The target is a polymerase nucleotidyl transferase domain-containing protein from Desulfuromonadales.

Target sequence: MPLSAGDRALALELKERLAGLGELVEFRVFGPRLRGDEARDMDVWAVFATVDGTLQMQVDAACIAVGFENGVTLCPLISSQNEASSPDAPPIVQKIRSEGVQI

Starting binder sequence: MDKFEELKEEFEEAVKEFLEALKKSKNDEEFKKEVRELMIAVLAQPIYKIMEEFKHLDHEERFEINKELIKFAIELVSENMEKIEEELN

Predicted structure:
């Protein structure tokens, strides 16, 4: 199921905010919005060159701020570039790489 | 969950200290904007600390817990912004 124009625009707004926090390598939407669910959640996967605790906190804060302004719960999963490209990546990451919509 | 209640208590205590200073220094619209930004900033570190207690879980389990914390955070911000709107009227 393709993303609606509104969902794509929201995802792009979040992507731009996250790109200001670090070196953003890849960004995908996954989960309920791809299935046509009416959930208020948008699950996103963000791949940064490196990840630390400061970046994690900043990503959570950005998701809360953008989500609050748009009436959508933005739920991030972040990965380092090394983790995202690894053949041993966690199952959820492997599923997102195959099924997630790149923004 | 006990962690959600912990988050709420830390949020409410930290925010109380800053609201008095902001209220004295801003007009109403600037005050509301700054309070919202403060609430969000105050929540990020406790959420991270809670998530560190779950670092032993797999990635999907941790993602779902973080999602619940973000939902709870949005509700906390919303509820407390409503109270501030009422005070300013």
């Amino acid at each position: 199921m393709p993303l609606s124009a509104g969902d794509r625009a929201l995802a792009l707004e979040l992507k731009e905010r996250l790109a200001g926090l670090g070196e953003l390598v890849e960004f995908r939407v996954f989960g309920p919005r791809l299935r046509g669910d009416e959930a208020r959640d948008m699950d996103v996967w963000a791949v940064f060159a490196t990840v630390d605790g400061t970046l994690q906190m900043q990503v959570d804060a950005a998701c809360i701020a953008v989500g609050f302004e748009n009436g959508v719960t933005l739920c991030p999963l972040i990965s380092s570039q090394n983790e995202a490209s690894s053949p041993d990546a966690p199952p959820i990451v492997q599923k997102i790489r195959s099924e997630g919509v790149q923004i | 969950m006990d962690k959600f209640e912990e988050l709420k208590e830390e949020f409410e205590e930290a925010v109380k200290e800053f609201l008095e200073a902001l209220k004295k220094s801003k007009n109403d619209e600037e005050f509301k904007k700054e309070v919202r930004e403060l609430m969000i900033a105050v929540l990020a570190q406790p959420i991270y600390k809670i998530m560190e207690e779950f670092k032993h879980l797999d990635h999907e389990e941790r993602f779902e817990i973080n999602k619940e914390l973000i939902k709870f955070a949005i509700e906390l911000v919303s509820e407390n912004m409503e109270k501030i709107e009422e005070e300013l009227n």

All structures and binding outcomes here are model predictions, and experiments might show something different.

## Round 1

Together, I40L, A44R, E60F and F63Y are expected to weaken the complex greatly. On binder helix 2, I40 lies against the target's A61, I64 and A65, whereas L40 keeps only I64, and R44 scarcely reaches the target's M57. On helix 3, Y63 gains a hydrogen bond to the target's D43 but loses C75, while F60 still meets I92. The loss of nonpolar packing probably outweighs the new bond.

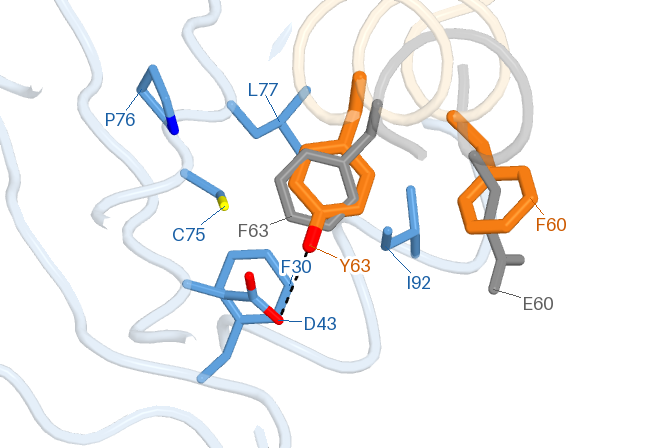
F63Y and E60F near target F30, D43, C75, P76, L77 and I92, with old side chains in gray, new ones in orange and target residues in blue. These views use one predicted model apiece and draw its polar contacts as dashes; some don't hold up in repeat predictions, and the text doesn't count them.

## Round 2

Computationally, the binder carrying H59N and K71T binds comparably to the running best, which remains the starting design. N59 rests on the target's P90 just as histidine does. T71 gives up the lysine's salt bridge to target D41 and only grazes T73, which suggests that this bridge contributes little.

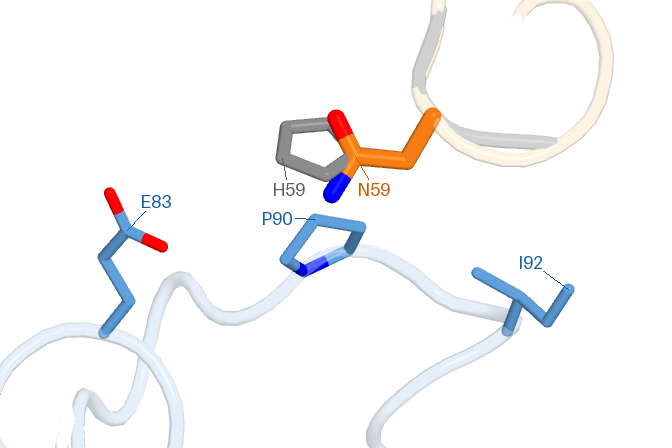
H59N beside target E83, P90 and I92.

## Round 3

With A44L and F63W, predicted target engagement falls below that of the running best. L44 extends from the target's M57 to D60, A61 and I64, and W63 adds I92 to the phenylalanine's partners. The binder's Y48 gains a hydrogen bond to target D60 but leaves G53. The added contacts do not explain the decline, though the extra bulk may disturb how the helices sit.

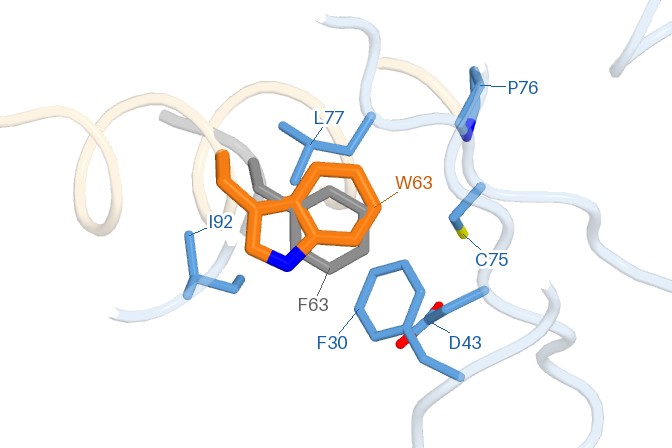
F63W among target F30, D43, C75, P76, L77 and I92.

## Round 4

Predicted affinity decreases from the running best following A44V, I47A, H59Y and K67D. The binder's K67 forms salt bridges with the target's D41 and D43, and D67 puts a negative charge beside them instead. That repulsion is the likeliest cost, even though Y59 packs more widely and hydrogen-bonds to target S79 and the I78 backbone. V44 trades the target's M57 for A61, and A47 loses an already faint contact.

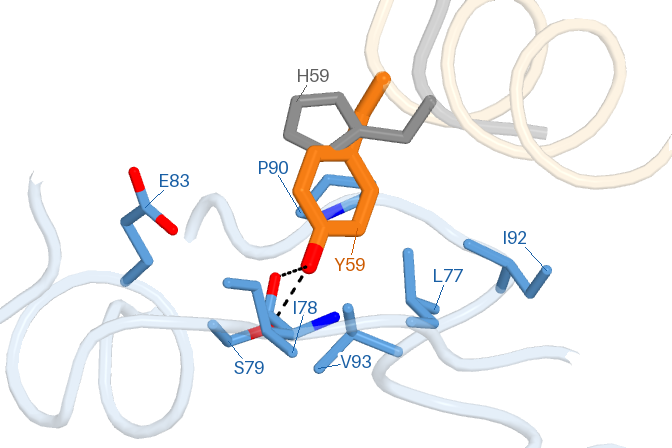
H59Y with target L77, I78, S79, P90, I92 and V93.

## Round 5

Y48A and F63I are expected to leave the complex far weaker. Both remove an aromatic ring. The binder's Y48 covers the target's G53, Q56 and M57, while alanine just brushes M57. Its F63 sits among the target's F30, D43, C75, P76 and L77, of which isoleucine retains only L77. Both rings look important, although their costs cannot be separated here.

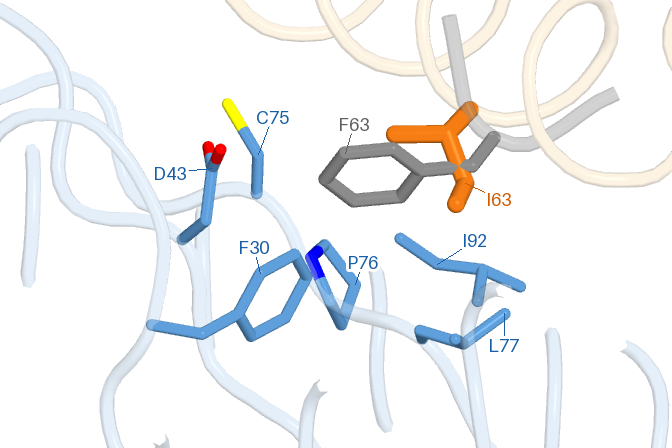
F63I at the site formed by target F30, D43, C75, P76 and L77.

## Round 6

In the model, the binder carrying R36S, H59E, F63Y and A73K compares very unfavorably with the running best. It finds no reliable placement on the target, so the new contacts cannot be read. Before the change, the binder's R36 leans on target F68, H59 rests on P90, F63 occupies the site by F30, and A73 lightly meets I64. Any of the replacements could be responsible.

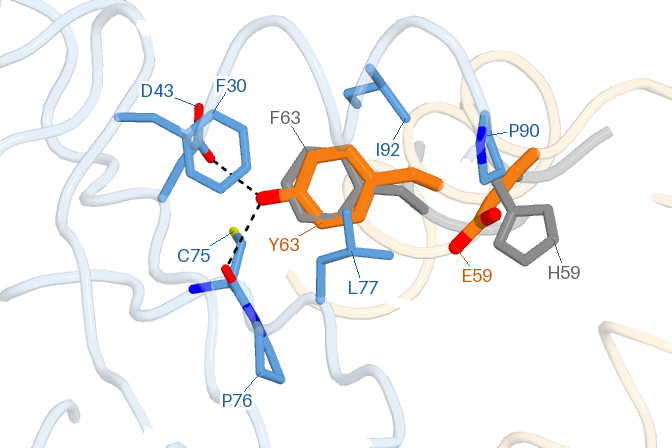
F63Y and H59E with target F30, D43, P76, L77, P90 and I92.

## Round 7

The predicted effect of N66D, I70V, K71R and A73F is a large drop in target engagement. The binder's N66 hydrogen-bonds to target D60, whereas D66 brings a like charge next to it and bonds to Q56 instead. The shorter V70 exchanges the target's I64 and P76 for D60. R71 and F73 change little in their own contacts, so repulsion and lost nonpolar packing are the more plausible causes.

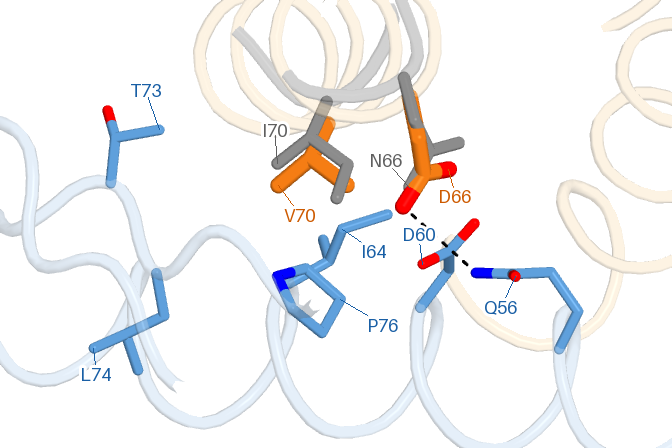
I70V and N66D near target Q56, D60, I64 and P76.

## Round 8

Following K67R and V77L, modelled affinity increases, and this design becomes the running best. R67 keeps the salt bridges to target D41 and D43 and the packing on C75, while the binder's L77 stays on target F68. Elsewhere, the binder's A44 gains target A61 and its I70 loses I64. Arginine's broad charged group may span the acidic pair better, and leucine may cover the ring more fully, but the contacts single out neither.

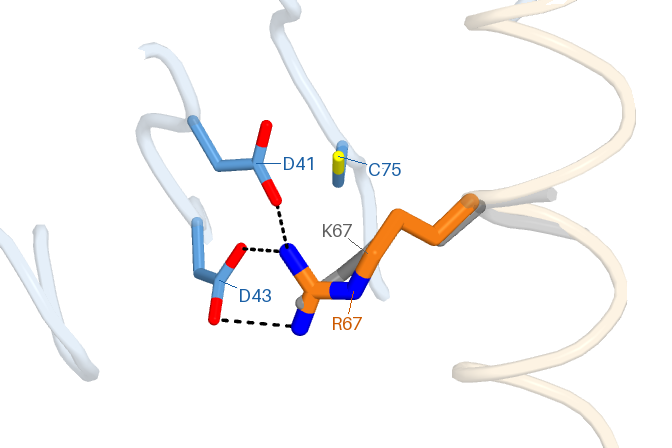
K67R facing target D41, D43 and C75.

## Round 9

The combination of Y48S, F63W, S78N and N89Q is expected to weaken the complex sharply. S48 holds the target's M57 but lets go of G53 and Q56. W63 gains target I92 and a hydrogen bond to the P76 backbone, but loses C75. N78 settles onto target F68, and position 89 stays clear of the interface. Replacing the original rings again looks costly.

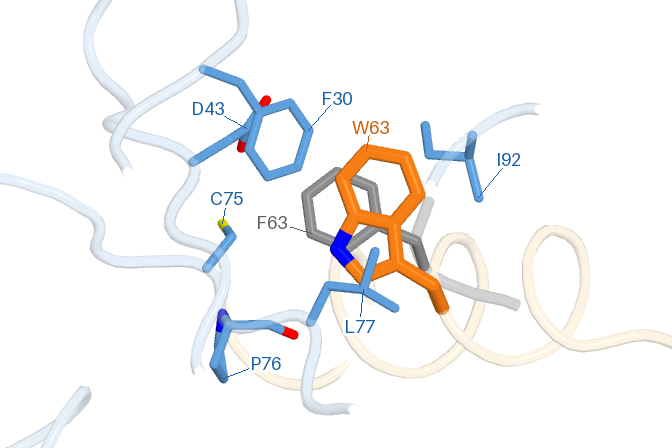
F63W alongside target F30, D43, C75, P76, L77 and I92.

## Round 10

Computationally, the binder with N66D, R67Y, I74V and L77F binds far less well than the running best. Y67 packs on the target's D41, T73 and C75 but cannot replace the arginine's salt bridges, and the binder's K71 loses its bridge too. D66 again crowds target D60 with a like charge. V74 and F77 keep their partners, target I64 and F68, so poor charge matching is the likely problem.

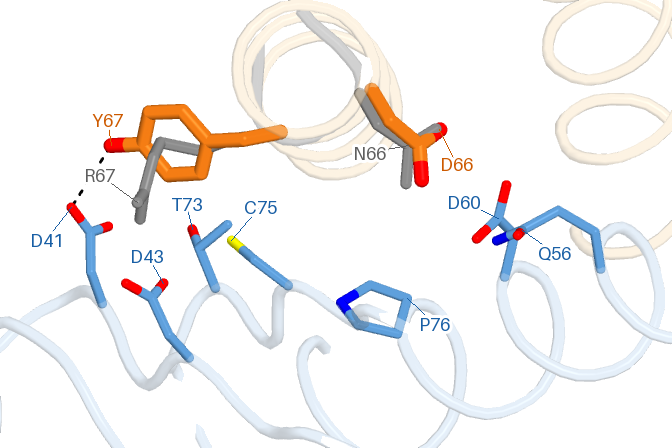
R67Y and N66D with target D41, D43, D60, T73 and C75.

## Round 11

Under F63W and I70M, predicted engagement is greatly reduced from the running best. W63 adds the target's I92, and M70 reaches beyond P76 to D60 and I64. Meanwhile, the binder's Y48 loses target Q56 and its E60 loses I92. As in round 3, larger side chains touch more of the target without helping, perhaps because they displace their neighbors.

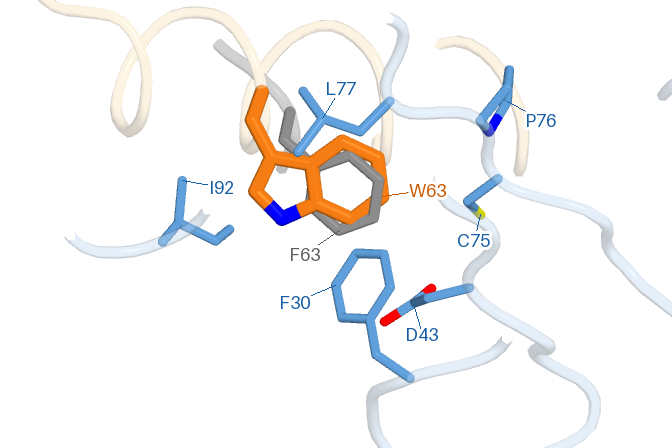
F63W set against target F30, D43, C75, P76, L77 and I92.

## Round 12

Computed affinity drops steeply after I70H and L77E. H70 keeps the target's P76 and adds a hydrogen bond to D60. E77 still lies on target F68, but now presents a carboxylate to a nonpolar ring, and the binder's K71 loses its bridge to D41. Shedding water from these polar side chains may cost more than the new bonding returns.

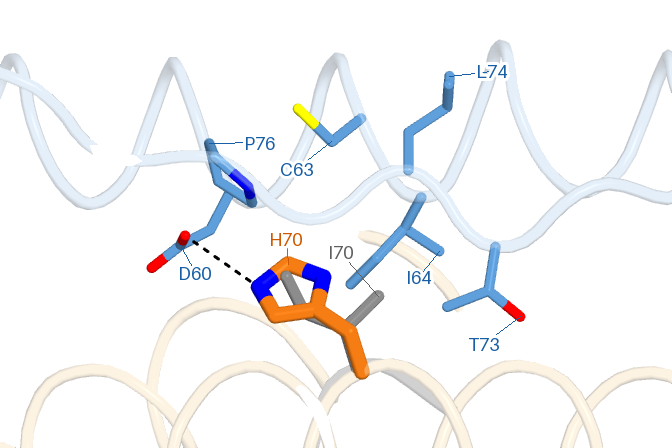
I70H near target D60, I64 and P76.

## Round 13

K3P and I40V are expected to give a weaker complex than the running best. V40 meets the same target residues as isoleucine, A61, I64 and A65, though with less bulk. Position 3 lies away from the target in binder helix 1, where proline could disturb the fold. The binder's I70 regains target I64 while K71 loses D41, so the contacts offer no clear explanation.

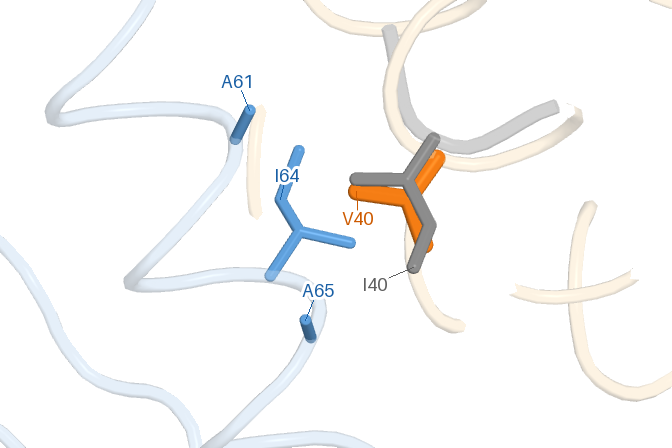
I40V over target A61, I64 and A65.

## Round 14

In the model, the binder carrying N66H, K71I, I74L and E85D binds more favorably and becomes the running best, with R67 and L77 retained. Where N66 has only slight contact, H66 hydrogen-bonds to target D60 and the P76 backbone and packs on P76. The binder's L74 extends from target I64 to F68 and T73, and its I70 shifts from P76 to D60 and I64. I71 surrenders the D41 salt bridge, and D85 lies outside the interface. H66 and L74 are the likeliest contributors, though neither is tested alone.

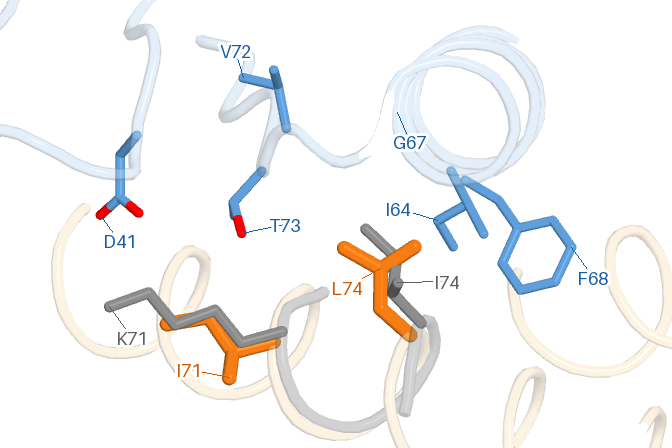
I74L and K71I with target D41, I64, F68 and T73.

## Round 15

F63Q and L74I reduce predicted engagement relative to the running best. Q63 hydrogen-bonds to the target's P76 backbone but packs only on L77, abandoning F30, D43, C75 and I92. I74 keeps target T73 and loses I64 and F68. A hydrogen bond again seems a poor exchange for broad nonpolar contact.

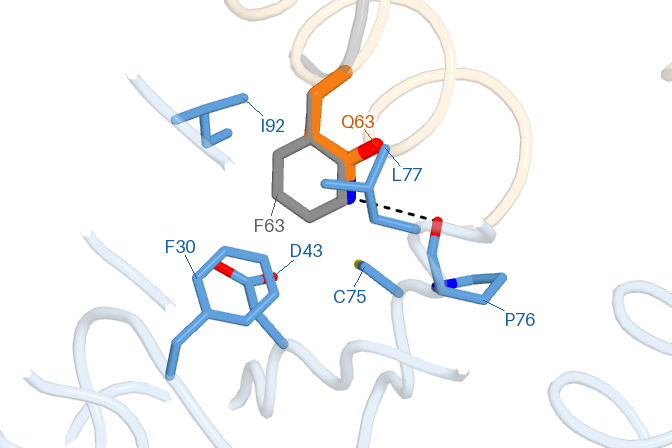
F63Q amid target F30, D43, C75, P76, L77 and I92.

## Round 16

Predicted affinity falls far below the running best following I40V, Y48L, H66F and A73E. F66 lies against target D60 and P76 but cannot make the histidine's hydrogen bonds. L48 trades the target's G53 and Q56 for D60, V40 keeps only A65, and E73 makes no lasting contact. The binder also shifts, with R36 leaving target F68 and both A44 and Q45 leaving M57, which suggests that helix 2 has lost its seating.

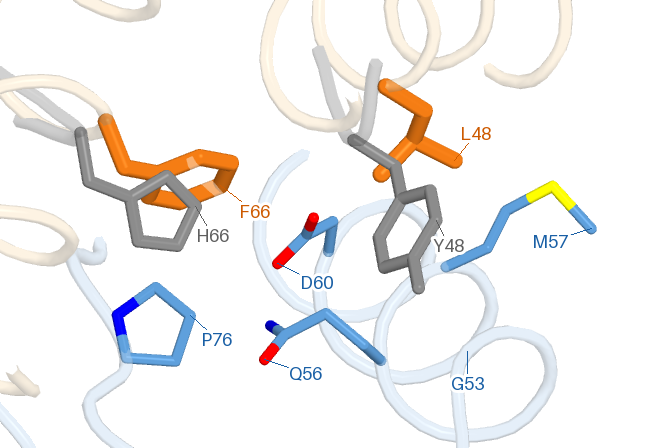
H66F and Y48L near target G53, Q56, M57, D60 and P76.

## Round 17

Q45V and I47K are expected to weaken the complex severely. V45 stays on the target's M57. K47 forms a salt bridge with target D60, which isoleucine only skims, while the binder's I70 loses D60. These contacts do not account for so large a decline. Possibly I47 supports the packing between the binder's own helices.

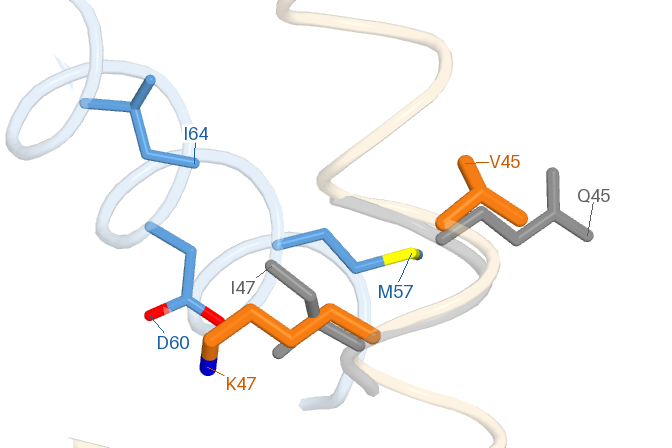
I47K and Q45V beside target M57, D60 and I64.

## Round 18

Computationally, the binder with I40F and Y48R binds less well than the running best. F40 keeps the target's A65 and reaches F68, but leaves A61 and I64, and the binder's R36 loses F68. R48 gains a hydrogen bond to target Q56 and a salt bridge to D60 while giving up G53. The binder's E37 also comes close to target E69. Poorer fit and this repulsion may cancel the polar gains.

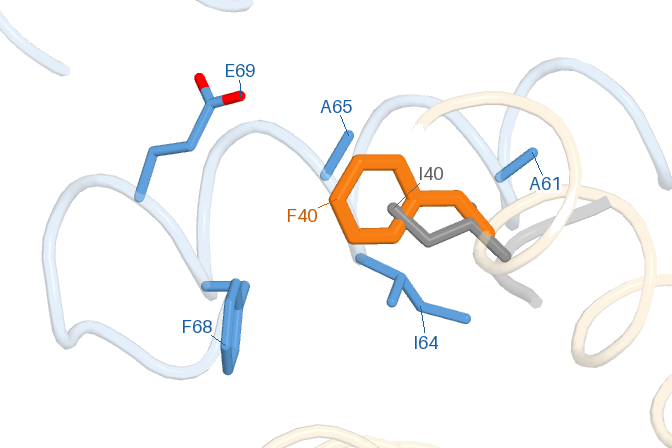
I40F against target A61, I64, A65, F68 and E69.

## What the target wants

The best design overall comes from round 14 and carries N66H, K67R, K71I, I74L, V77L and E85D. It is predicted to bind better than the start, with a confidently modelled interface.

Final binder sequence: MDKFEELKEEFEEAVKEFLEALKKSKNDEEFKKEVRELMIAVLAQPIYKIMEEFKHLDHEERFEIHRELIIFALELLSENMEKIDEELN

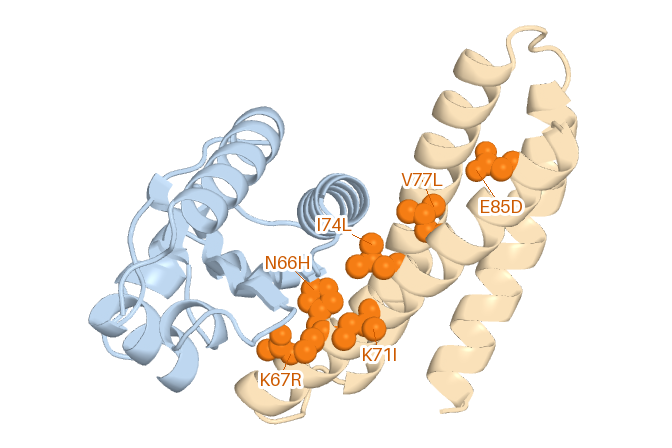
The whole final complex, with the target in pale blue, the binder in pale orange and side chains that differ from the start as orange spheres.

The predictions favor a closely fitted, largely nonpolar interface along binder helices 2 and 3. Every round changes several residues, so these preferences are inferences.

On helix 2, they favor I40 over the target's A61, I64 and A65, a small A44 beside M57, and Y48 across G53, Q56 and M57. On helix 3, they favor phenylalanine at 63, among the target's F30, C75, P76, L77 and I92. Every design with tyrosine, tryptophan, isoleucine or glutamine there fares worse. The aliphatic I70, L74 and L77 of the binder cover the target's I64 and F68, with R36 and M81 also resting on F68.

The favored polar residues are H66, which bonds to target D60 and the P76 backbone, and a positive side chain at 67, arginine in the best design, facing D41 and D43. Position 71 appears not to need its salt bridge, and position 59 tolerates asparagine.

The predictions argue against acidic residues at binder positions 66, 67 and 77, against removing the rings at 48 and 63, and against extra bulk at 44, 63 and 70. They also give no support to adding salt bridges to target D60 from positions 47 or 48.